The target is dTTP/UTP pyrophosphatase from Erysipelotrichaceae.

Target sequence: MKLILASRSPRRKQLLSSLGYEFIVDPSASNEIFDKNLPLDEALEQVALDKAEEVAGRHPEDVVLAADTIVLIDGKILGKPEDTDAAIEMLKSLSDHMHKVKTGIAIIYKDYKQTKVVTSDVHFRKLSIEEIEQYAATGSPLDKAGGYGIQEVDFAKRVDGSFSNVIGLPLHITARMLQDIQNDPEVMF

Starting minibinder sequence: MKNKKQRKVGRLFSKFFGVTQEEVFNALSDRILNRIAEELKGKSPREKRDILLKYLDLVLWRQYKKKMGRDDLDDDEELSFLGL

Predicted complex (target, then binder):
């Protein structure tokens, strides 16, 4: 029995390693399609669960961990910017403002399934147009929700709640969810 | 130089997580290390791990600040923001 990380994110891999677990990476191919009939947190949990179920189908005897992260400002989800100009506008909207980072987490072991949502409040300092344009020109924003990777920039002046959540995987909650499975003496990884 | 209680904190972090004692001591002030040592008194191993998990986010936040060239360490504000 193994722990499987159903994510290609290098940040989630590094974070999970910091918890002292050994695991295998087997990324999900699932698309992020939120069920419009669900409240946002439930929709986010369902996306994470769908990713975990896909991977659990090929790892039926293993513990599978999946996650999905979104960025919200003023109640609106910020996806991945389509191009550099969109990234610039997105970063301008985050400047000197609070936004939320939400991660849905799903763990599956056979018939056992659990999901959680963790929210952090992130406060950006005021950003100059020059630094926004310089970061956007790297192209790195284009594959990231909210147009940024927190570890690539010094934009955050304050984080309320989990900082590891802002990176990509909330360590405290993830560790507790894994501990709940490990309390079964037949579950070892 | 770290005292005996602070070294115990560092060893527990390294025992439970994928961080070194050096990383912990570079990220956490003597004041925070002493605070953690007090919180660990009388706790079971499971409780100790759960306590240290809360501070692991602070270690990561402090490493982030240092990596970005920000060297301001306001213990009281950061503990408050993290709910510690």
């Amino acid at each position: 029995m193994k722990l499987i990380l159903a994510s290609r994110s290098p940040r989630r891999k590094q974070l999970l390693s910091s918890l002292g677990y050994e695991f295998i990476v087997d990324p999900s191919a699932s698309n992020e399609i939120f069920d419009k009939n669900l409240p946002l947190d439930e929709a986010l949990e369902q996306v994470a669960l769908d990713k975990a179920e896909e991977v659990a189908g090929r790892h039926p005897e293993d513990v599978v961990l999946a996650a999905d992260t979104i960025v919200l400002i003023d109640g609106k989800i910020l996806g991945k910017p389509e191009d550099t100009d969109a990234a610039i506008e997105m970063l301008k909207s985050l400047s000197d403002h609070m936004h939320k980072v939400k991660t849905g987490i799903a763990i599956i072991y056979k018939d056992y399934k659990q999901t959680k949502v963790v929210t952090s409040d992130v406060h950006f300092r005021k950003l100059s147009i020059e630094e926004i344009e310089q970061y956007a020109a790297t192209g790195s924003p284009l594959d990231k929700a909210g147009g940024y990777g927190i570890q690539e920039v010094d934009f955050a002046k304050r984080v309320d709640g989990s900082f590891s959540n802002v990176i990509g995987l909330p360590l405290h909650i993830t560790a507790r969810m894994l501990q709940d499975i490990q309390n079964d003496p037949e579950v070892m990884f | 130089m770290k005292n005996k209680k602070q070294r115990k904190v560092g060893r527990l972090f390294s025992k439970f997580f994928g961080v070194t004692q050096e990383e912990v001591f570079n990220a956490l002030s003597d004041r925070i290390l002493n605070r953690i040592a007090e919180e660990l008194k009388g706790k079971s191993p499971r409780e100790k791990r759960d306590i240290l998990l809360k501070y692991l986010d602070l270690v990561l936040w402090r490493q982030y600040k240092k990596k970005m060239g920000r060297d301001d360490l306001d213990d009281d504000e950061e503990l408050s923001f993290l709910g510690l």

All structures and changes in binding described here were predicted by computer, not measured.

## Design 1: Y64R and F81S

Y64R with F81S had a negative predicted effect. R64 kept the tyrosine's hydrogen bond to the target's V153 backbone and its contact with F163, but lost I150 and Q151. S81 kept a backbone bond to target G161 but gave up contact with R158. Losing either aromatic ring may have been costly, and the starting sequence remained the working design.

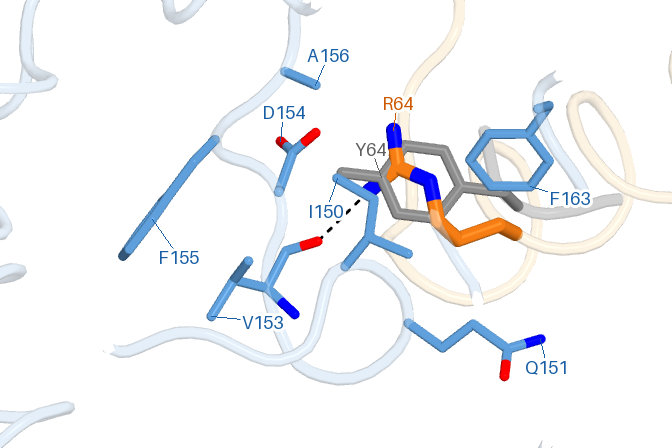
Y64R, with the old side chain in gray, the new one in orange and target residues, including I150, V153 and F163, in blue. Each close-up shows one of several predicted models, with close polar atoms joined by dashes; some don't hold up in repeat predictions, and the text doesn't count them.

## Design 2: W61Y and Y64F

With W61Y and Y64F, computed binding went down. W61 had spanned target A156, K157, V159 and F163, whereas the smaller tyrosine reached only F163. F64, lacking a hydroxyl, lost the bond to the target's V153 backbone and lay against Q14, Q151 and I167. Changes elsewhere suggested that the binder had shifted, and both mutations were dropped.

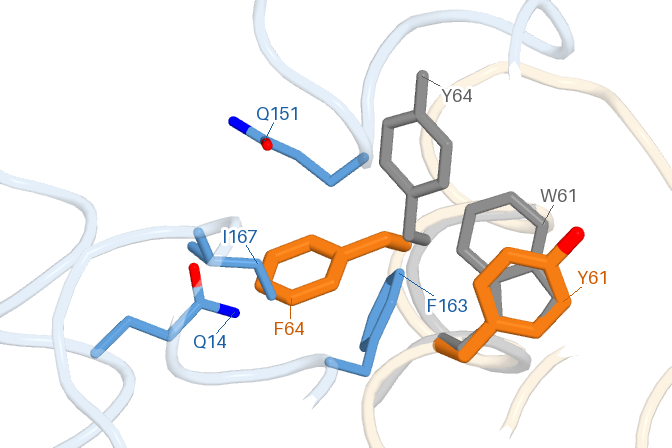
W61Y and Y64F near target Q14, Q151, F163 and I167, with the old binder overlaid on the new pose.

## Design 3: G18N and D57Y

The design carrying G18N and D57Y was far less likely to bind, by the model, and was discarded. It could not be placed reliably on the target, so its contacts were unknown. D57 had hydrogen-bonded to target S162 and S164 and to the backbone of F163 and S164. A bulky tyrosine probably could not reproduce that network, although G18N may have contributed.

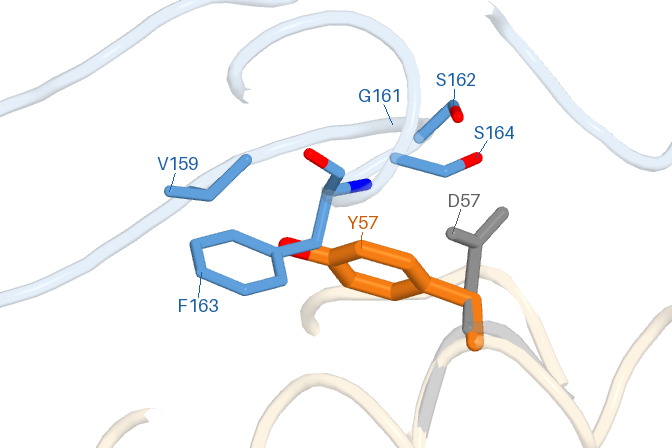
D57Y overlaid on the earlier pose, beside target S162, F163 and S164.

## Design 4: F81Y and L82G

F81Y and L82G left computed binding about level. Y81 only grazed the target, without the phenylalanine's contact with R158 or backbone bond to G161, and G82 lost the leucine's marginal contacts. Binder D57 gained contact with target S164, but the contacts did not clearly explain why the losses were tolerated. Neither mutation was kept.

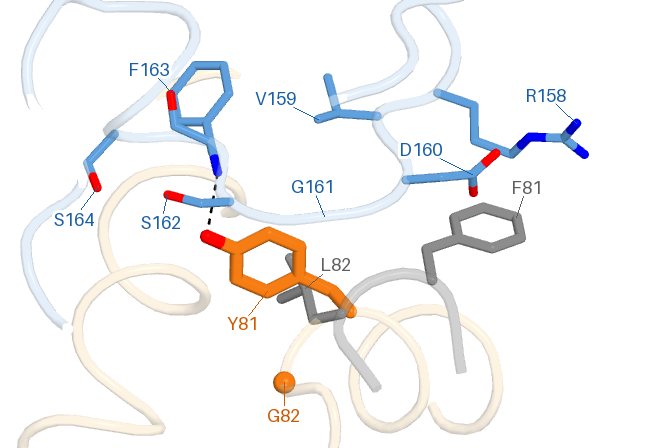
F81Y and L82G along the target stretch from R158 to S164.

## Design 5: Y64W

Y64W was expected to give a stronger binder. The tryptophan preserved the bond to the target's V153 backbone, added one to the I150 backbone, and rested against Q151, D154, A156 and F163. A broad ring with a hydrogen-bond donor appeared to suit this mix of nonpolar surface and exposed backbone, even though binder W61 lost contact with target K157. This became the working design.

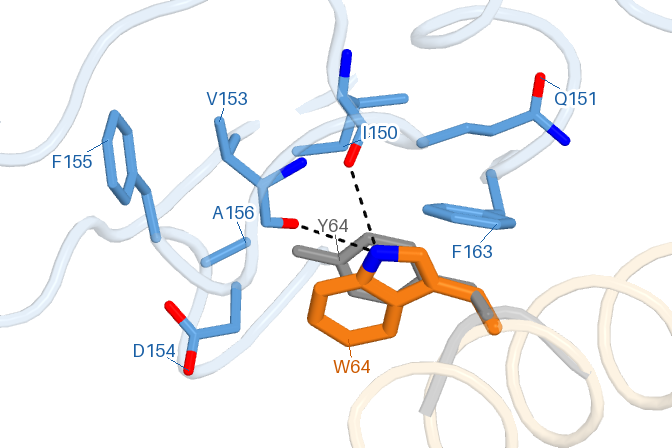
Y64W among target I150, Q151, V153, D154, A156 and F163.

## Design 6: G18K and F81S

The predicted effect of G18K with F81S was positive. In a binder loop, K18 retained the backbone bond to target S18, while also leaning on that residue and hydrogen-bonding to S17. S81 traded contact with target R158 for a hydrogen bond to D160, keeping its backbone bond to G161. Either new polar interaction could have helped, and both mutations entered the working design.

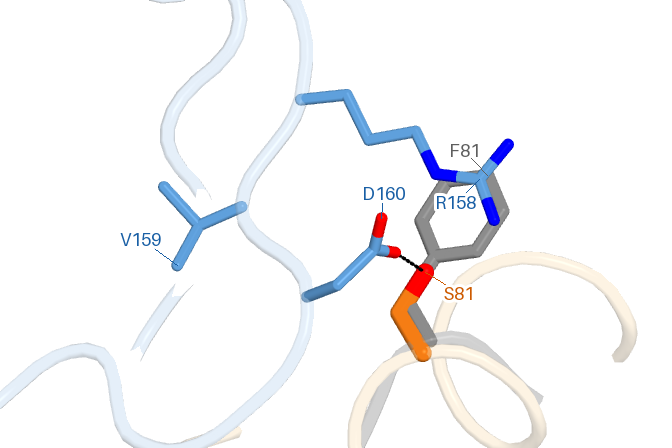
F81S beside target R158, V159 and D160.

## Design 7: K18H and D50N

K18H plus D50N was neither superior nor inferior by the score. H18 kept the bonds to target S17 and S18 and extended to G20. D50 had formed a hydrogen bond with target H172 and a salt bridge with R176, whereas neutral N50 bonded to Q179. Gains and losses may have cancelled, and the working design stood.

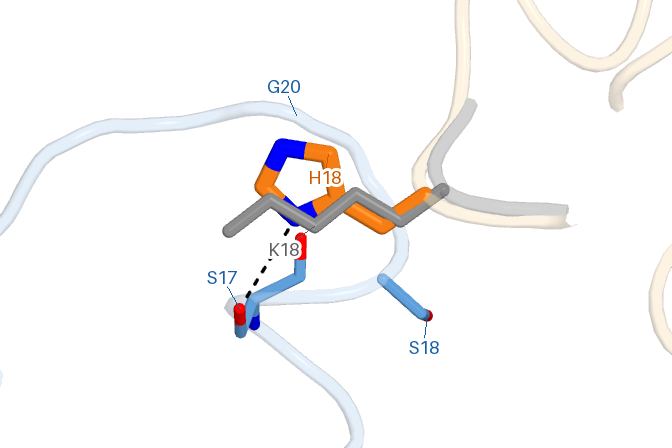
K18H next to target S17, S18 and G20.

## Design 8: W64Y and M68F

Computed binding hardly moved with W64Y and M68F. Y64 bonded to the target backbone at V153, F155 and A156 instead of I150 and V153. F68 added target E152 to the methionine's contacts with V153 and D154. Since tryptophan had earlier outperformed tyrosine, F68 may have offset the reversal, but it was never tested alone. W64 and M68 stayed.

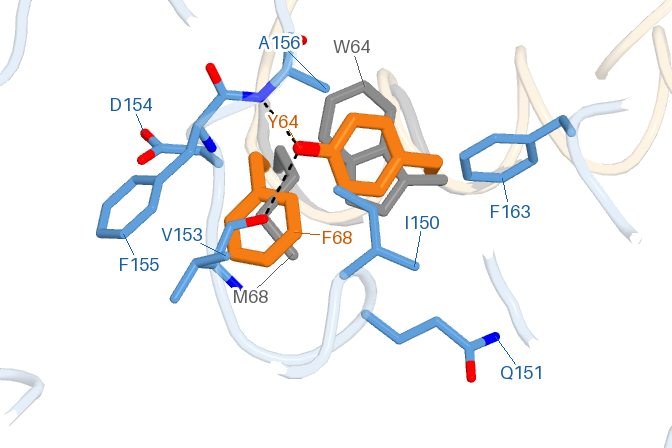
W64Y and M68F near target I150, V153, D154, F155, A156 and F163.

## Design 9: L53T and L82F

L53T together with L82F made the design more likely to bind, by the model. T53 stayed against target H172 but lost A175. Where L82 had merely brushed target G161, F82 lay against V159 and F163, and binder R49 and W61 also gained contacts. Covering that hydrophobic patch was a plausible source of the gain, though the mutations were not separated. Both were carried forward.

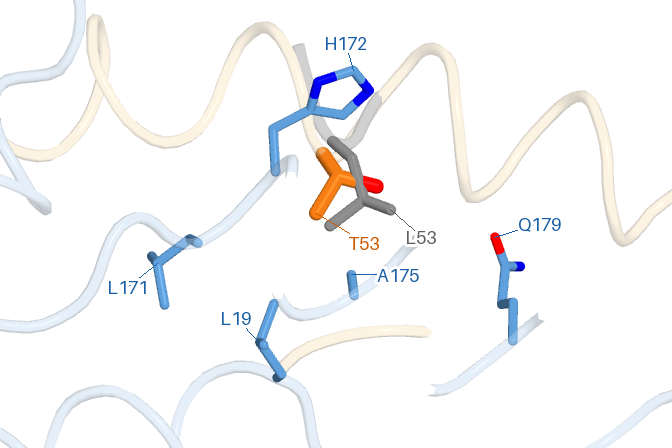
L53T facing target L171, H172 and A175.

## Design 10: K18R and R46Q

K18R and R46Q had an essentially neutral predicted effect. R18 added bonds to the target backbone at S17 and Y21 and a salt bridge with E22. Q46 matched the arginine's contact with target Q179 and bond to N183. The extra polar contacts brought no evident benefit, perhaps because water competes for such partners, and the pair was not adopted.

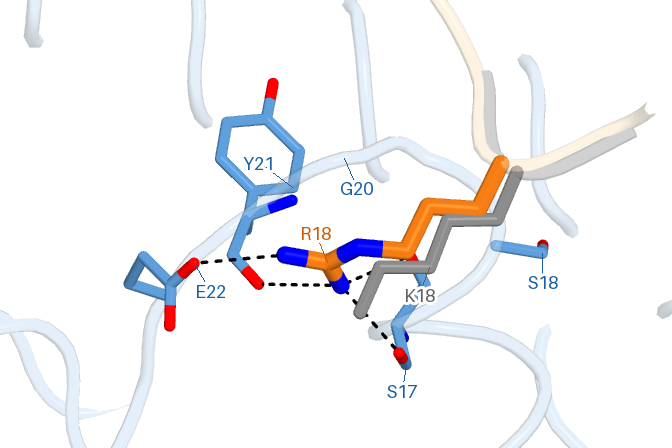
K18R alongside target S17, S18, G20, Y21 and E22.

## Design 11: R46P and D50E

With R46P and D50E, the binder was expected to be about as strong as before. Proline lost the bond to target N183 and scarcely reached Q179. E50 preserved the salt bridge with target R176 but not the bond to H172. The lost hydrogen bonds seemed dispensable, and the working design was unchanged.

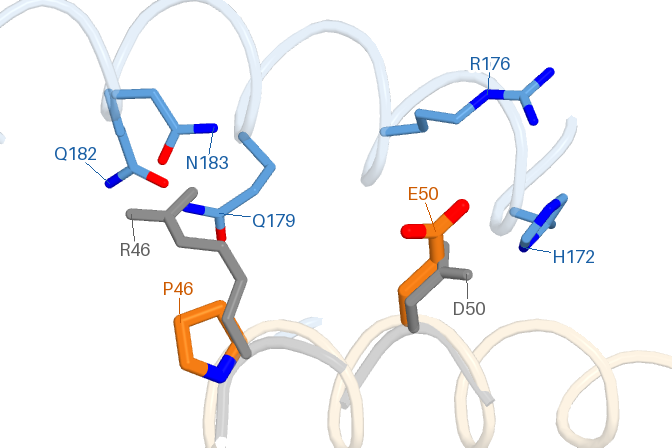
R46P and D50E opposite target H172, R176, Q179 and N183.

## Design 12: K67E

K67E made no appreciable difference to computed binding. The lysine had only skimmed target Q151, and the glutamate found no lasting partner. This position probably lay too far toward the rim for a charge reversal to matter, and K67 was retained.

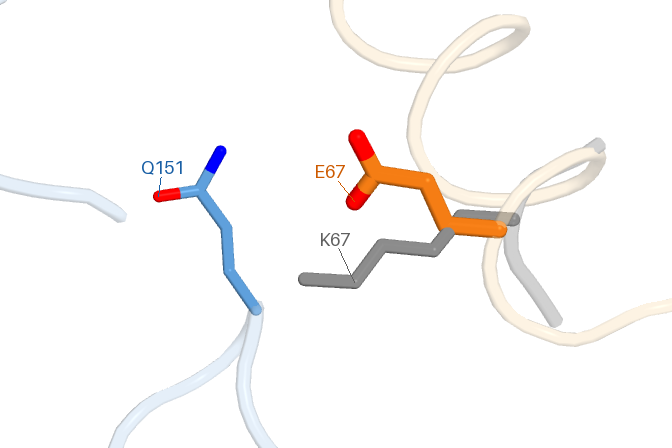
K67E near target Q151.

## Design 13: R46H and L60A

By the score, R46H with L60A was on a par with the working design. H46 lost the bond to target N183, again suggesting that it mattered little. A60 still reached target F163, which may explain why the shorter side chain was tolerated. Neither mutation was taken up.

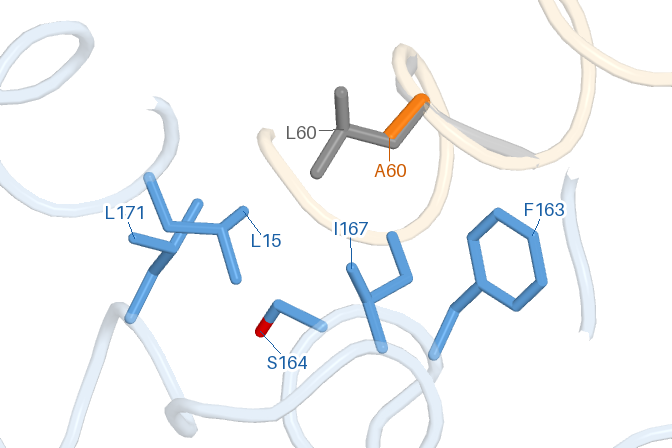
L60A among target L15, F163, S164, I167 and L171.

## Design 14: N26E and F82M

N26E and F82M left the modelled likelihood of binding much the same. Binder position 26 had no consistent target partner before or after. M82 lost the ring's close fit to target V159 and F163, while binder S81 moved a hydrogen bond from target D160 to the V159 backbone. This cautioned against crediting F82 alone for the earlier gain. The working design stayed as it was.

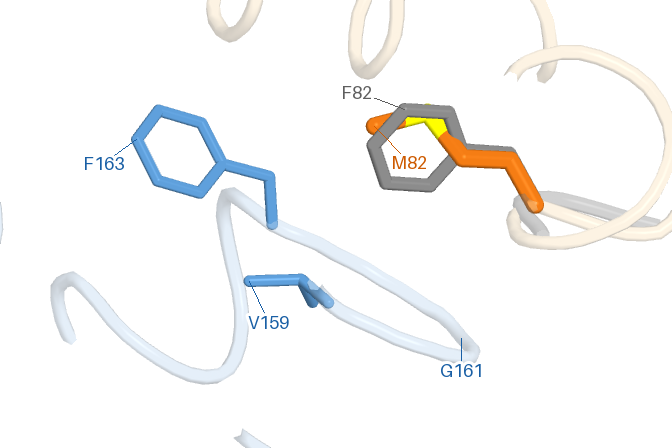
F82M beside target V159, G161 and F163.

## Design 15: D57L

D57L sent computed binding sharply down and was rejected. Leucine still touched target S162, but its nonpolar side chain could make none of the aspartate's hydrogen bonds to S162, F163 and S164. Binder R49, L56 and L60 lost contacts too. As leucine is roughly the size of aspartate, this single mutation pointed to the polar network as an anchor for the interface.

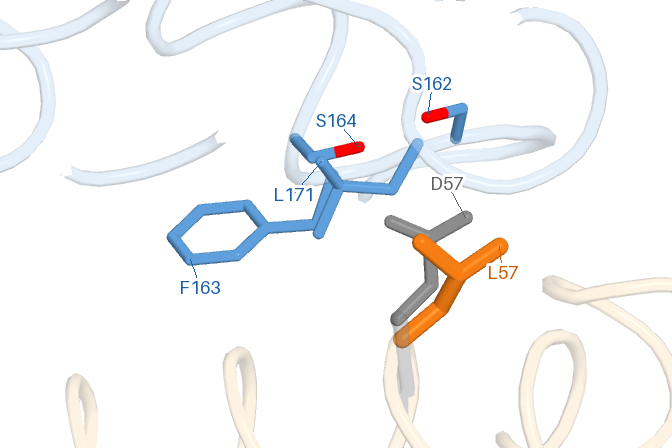
D57L against target S162, F163, S164 and L171.

## Design 16: T53A

The predicted effect of T53A was negligible. Threonine had rested on target H172, which alanine only just reached. That contact apparently contributed little, and T53 remained.

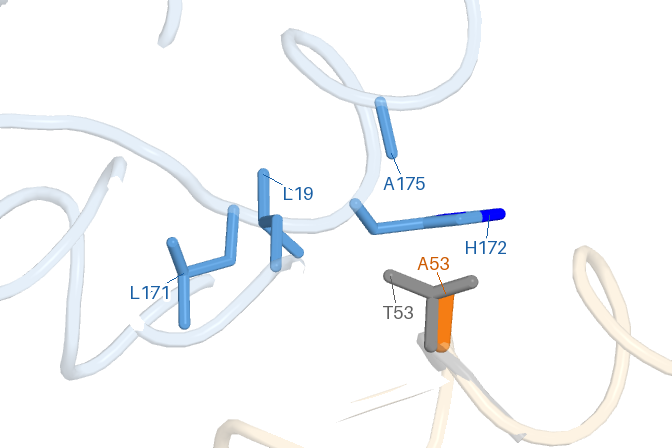
T53A near target L19, L171, H172 and A175.

## The final design and what the target favors

The best design came from Design 9 and carried G18K, L53T, Y64W, F81S and L82F. It was expected to be a far stronger binder than the starting sequence, and its interface was modelled with confidence.

Final sequence: MKNKKQRKVGRLFSKFFKVTQEEVFNALSDRILNRIAEELKGKSPREKRDILTKYLDLVLWRQWKKKMGRDDLDDDEELSSFGL

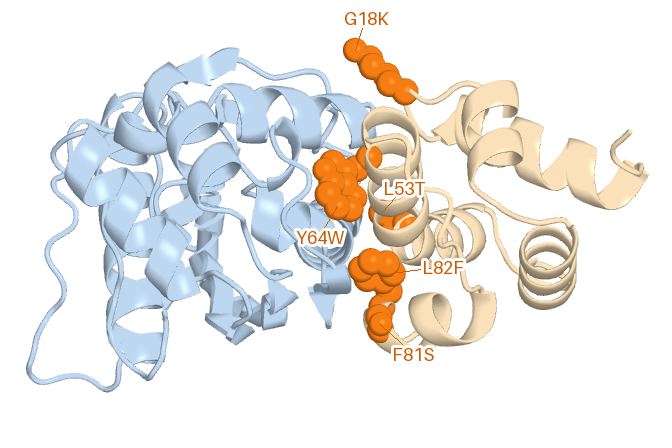
The final complex, with the target in pale blue, the binder in pale orange and side chains that differ from the start as orange spheres.

Above all, the predictions favored keeping aspartate at binder position 57, where it hydrogen-bonded to the target segment from S162 to S164. They also favored large aromatic residues on the same helix, around target F163. Tryptophan at 64, which combined broad contact with bonds to the target backbone, gave the only gain traced to a single mutation. The case for W61 rested on its wide contacts and on a paired change.

Around this core, the favored residues came in pairs whose individual shares were unresolved. Binder K18 and S81 offered polar groups to target S17 and D160 while preserving backbone bonds. T53 and F82 placed a small side chain by target H172 and a hydrophobic one by V159 and F163. Binder positions 46, 50, 60 and 67 tolerated the substitutions tried, and extra contacts at the rim did not reliably raise computed binding.

The predictions argued most strongly against a nonpolar or bulky replacement for D57. They also disfavored the combinations that put arginine at binder position 64, or that shrank W61 while removing the hydrogen-bond donor at 64.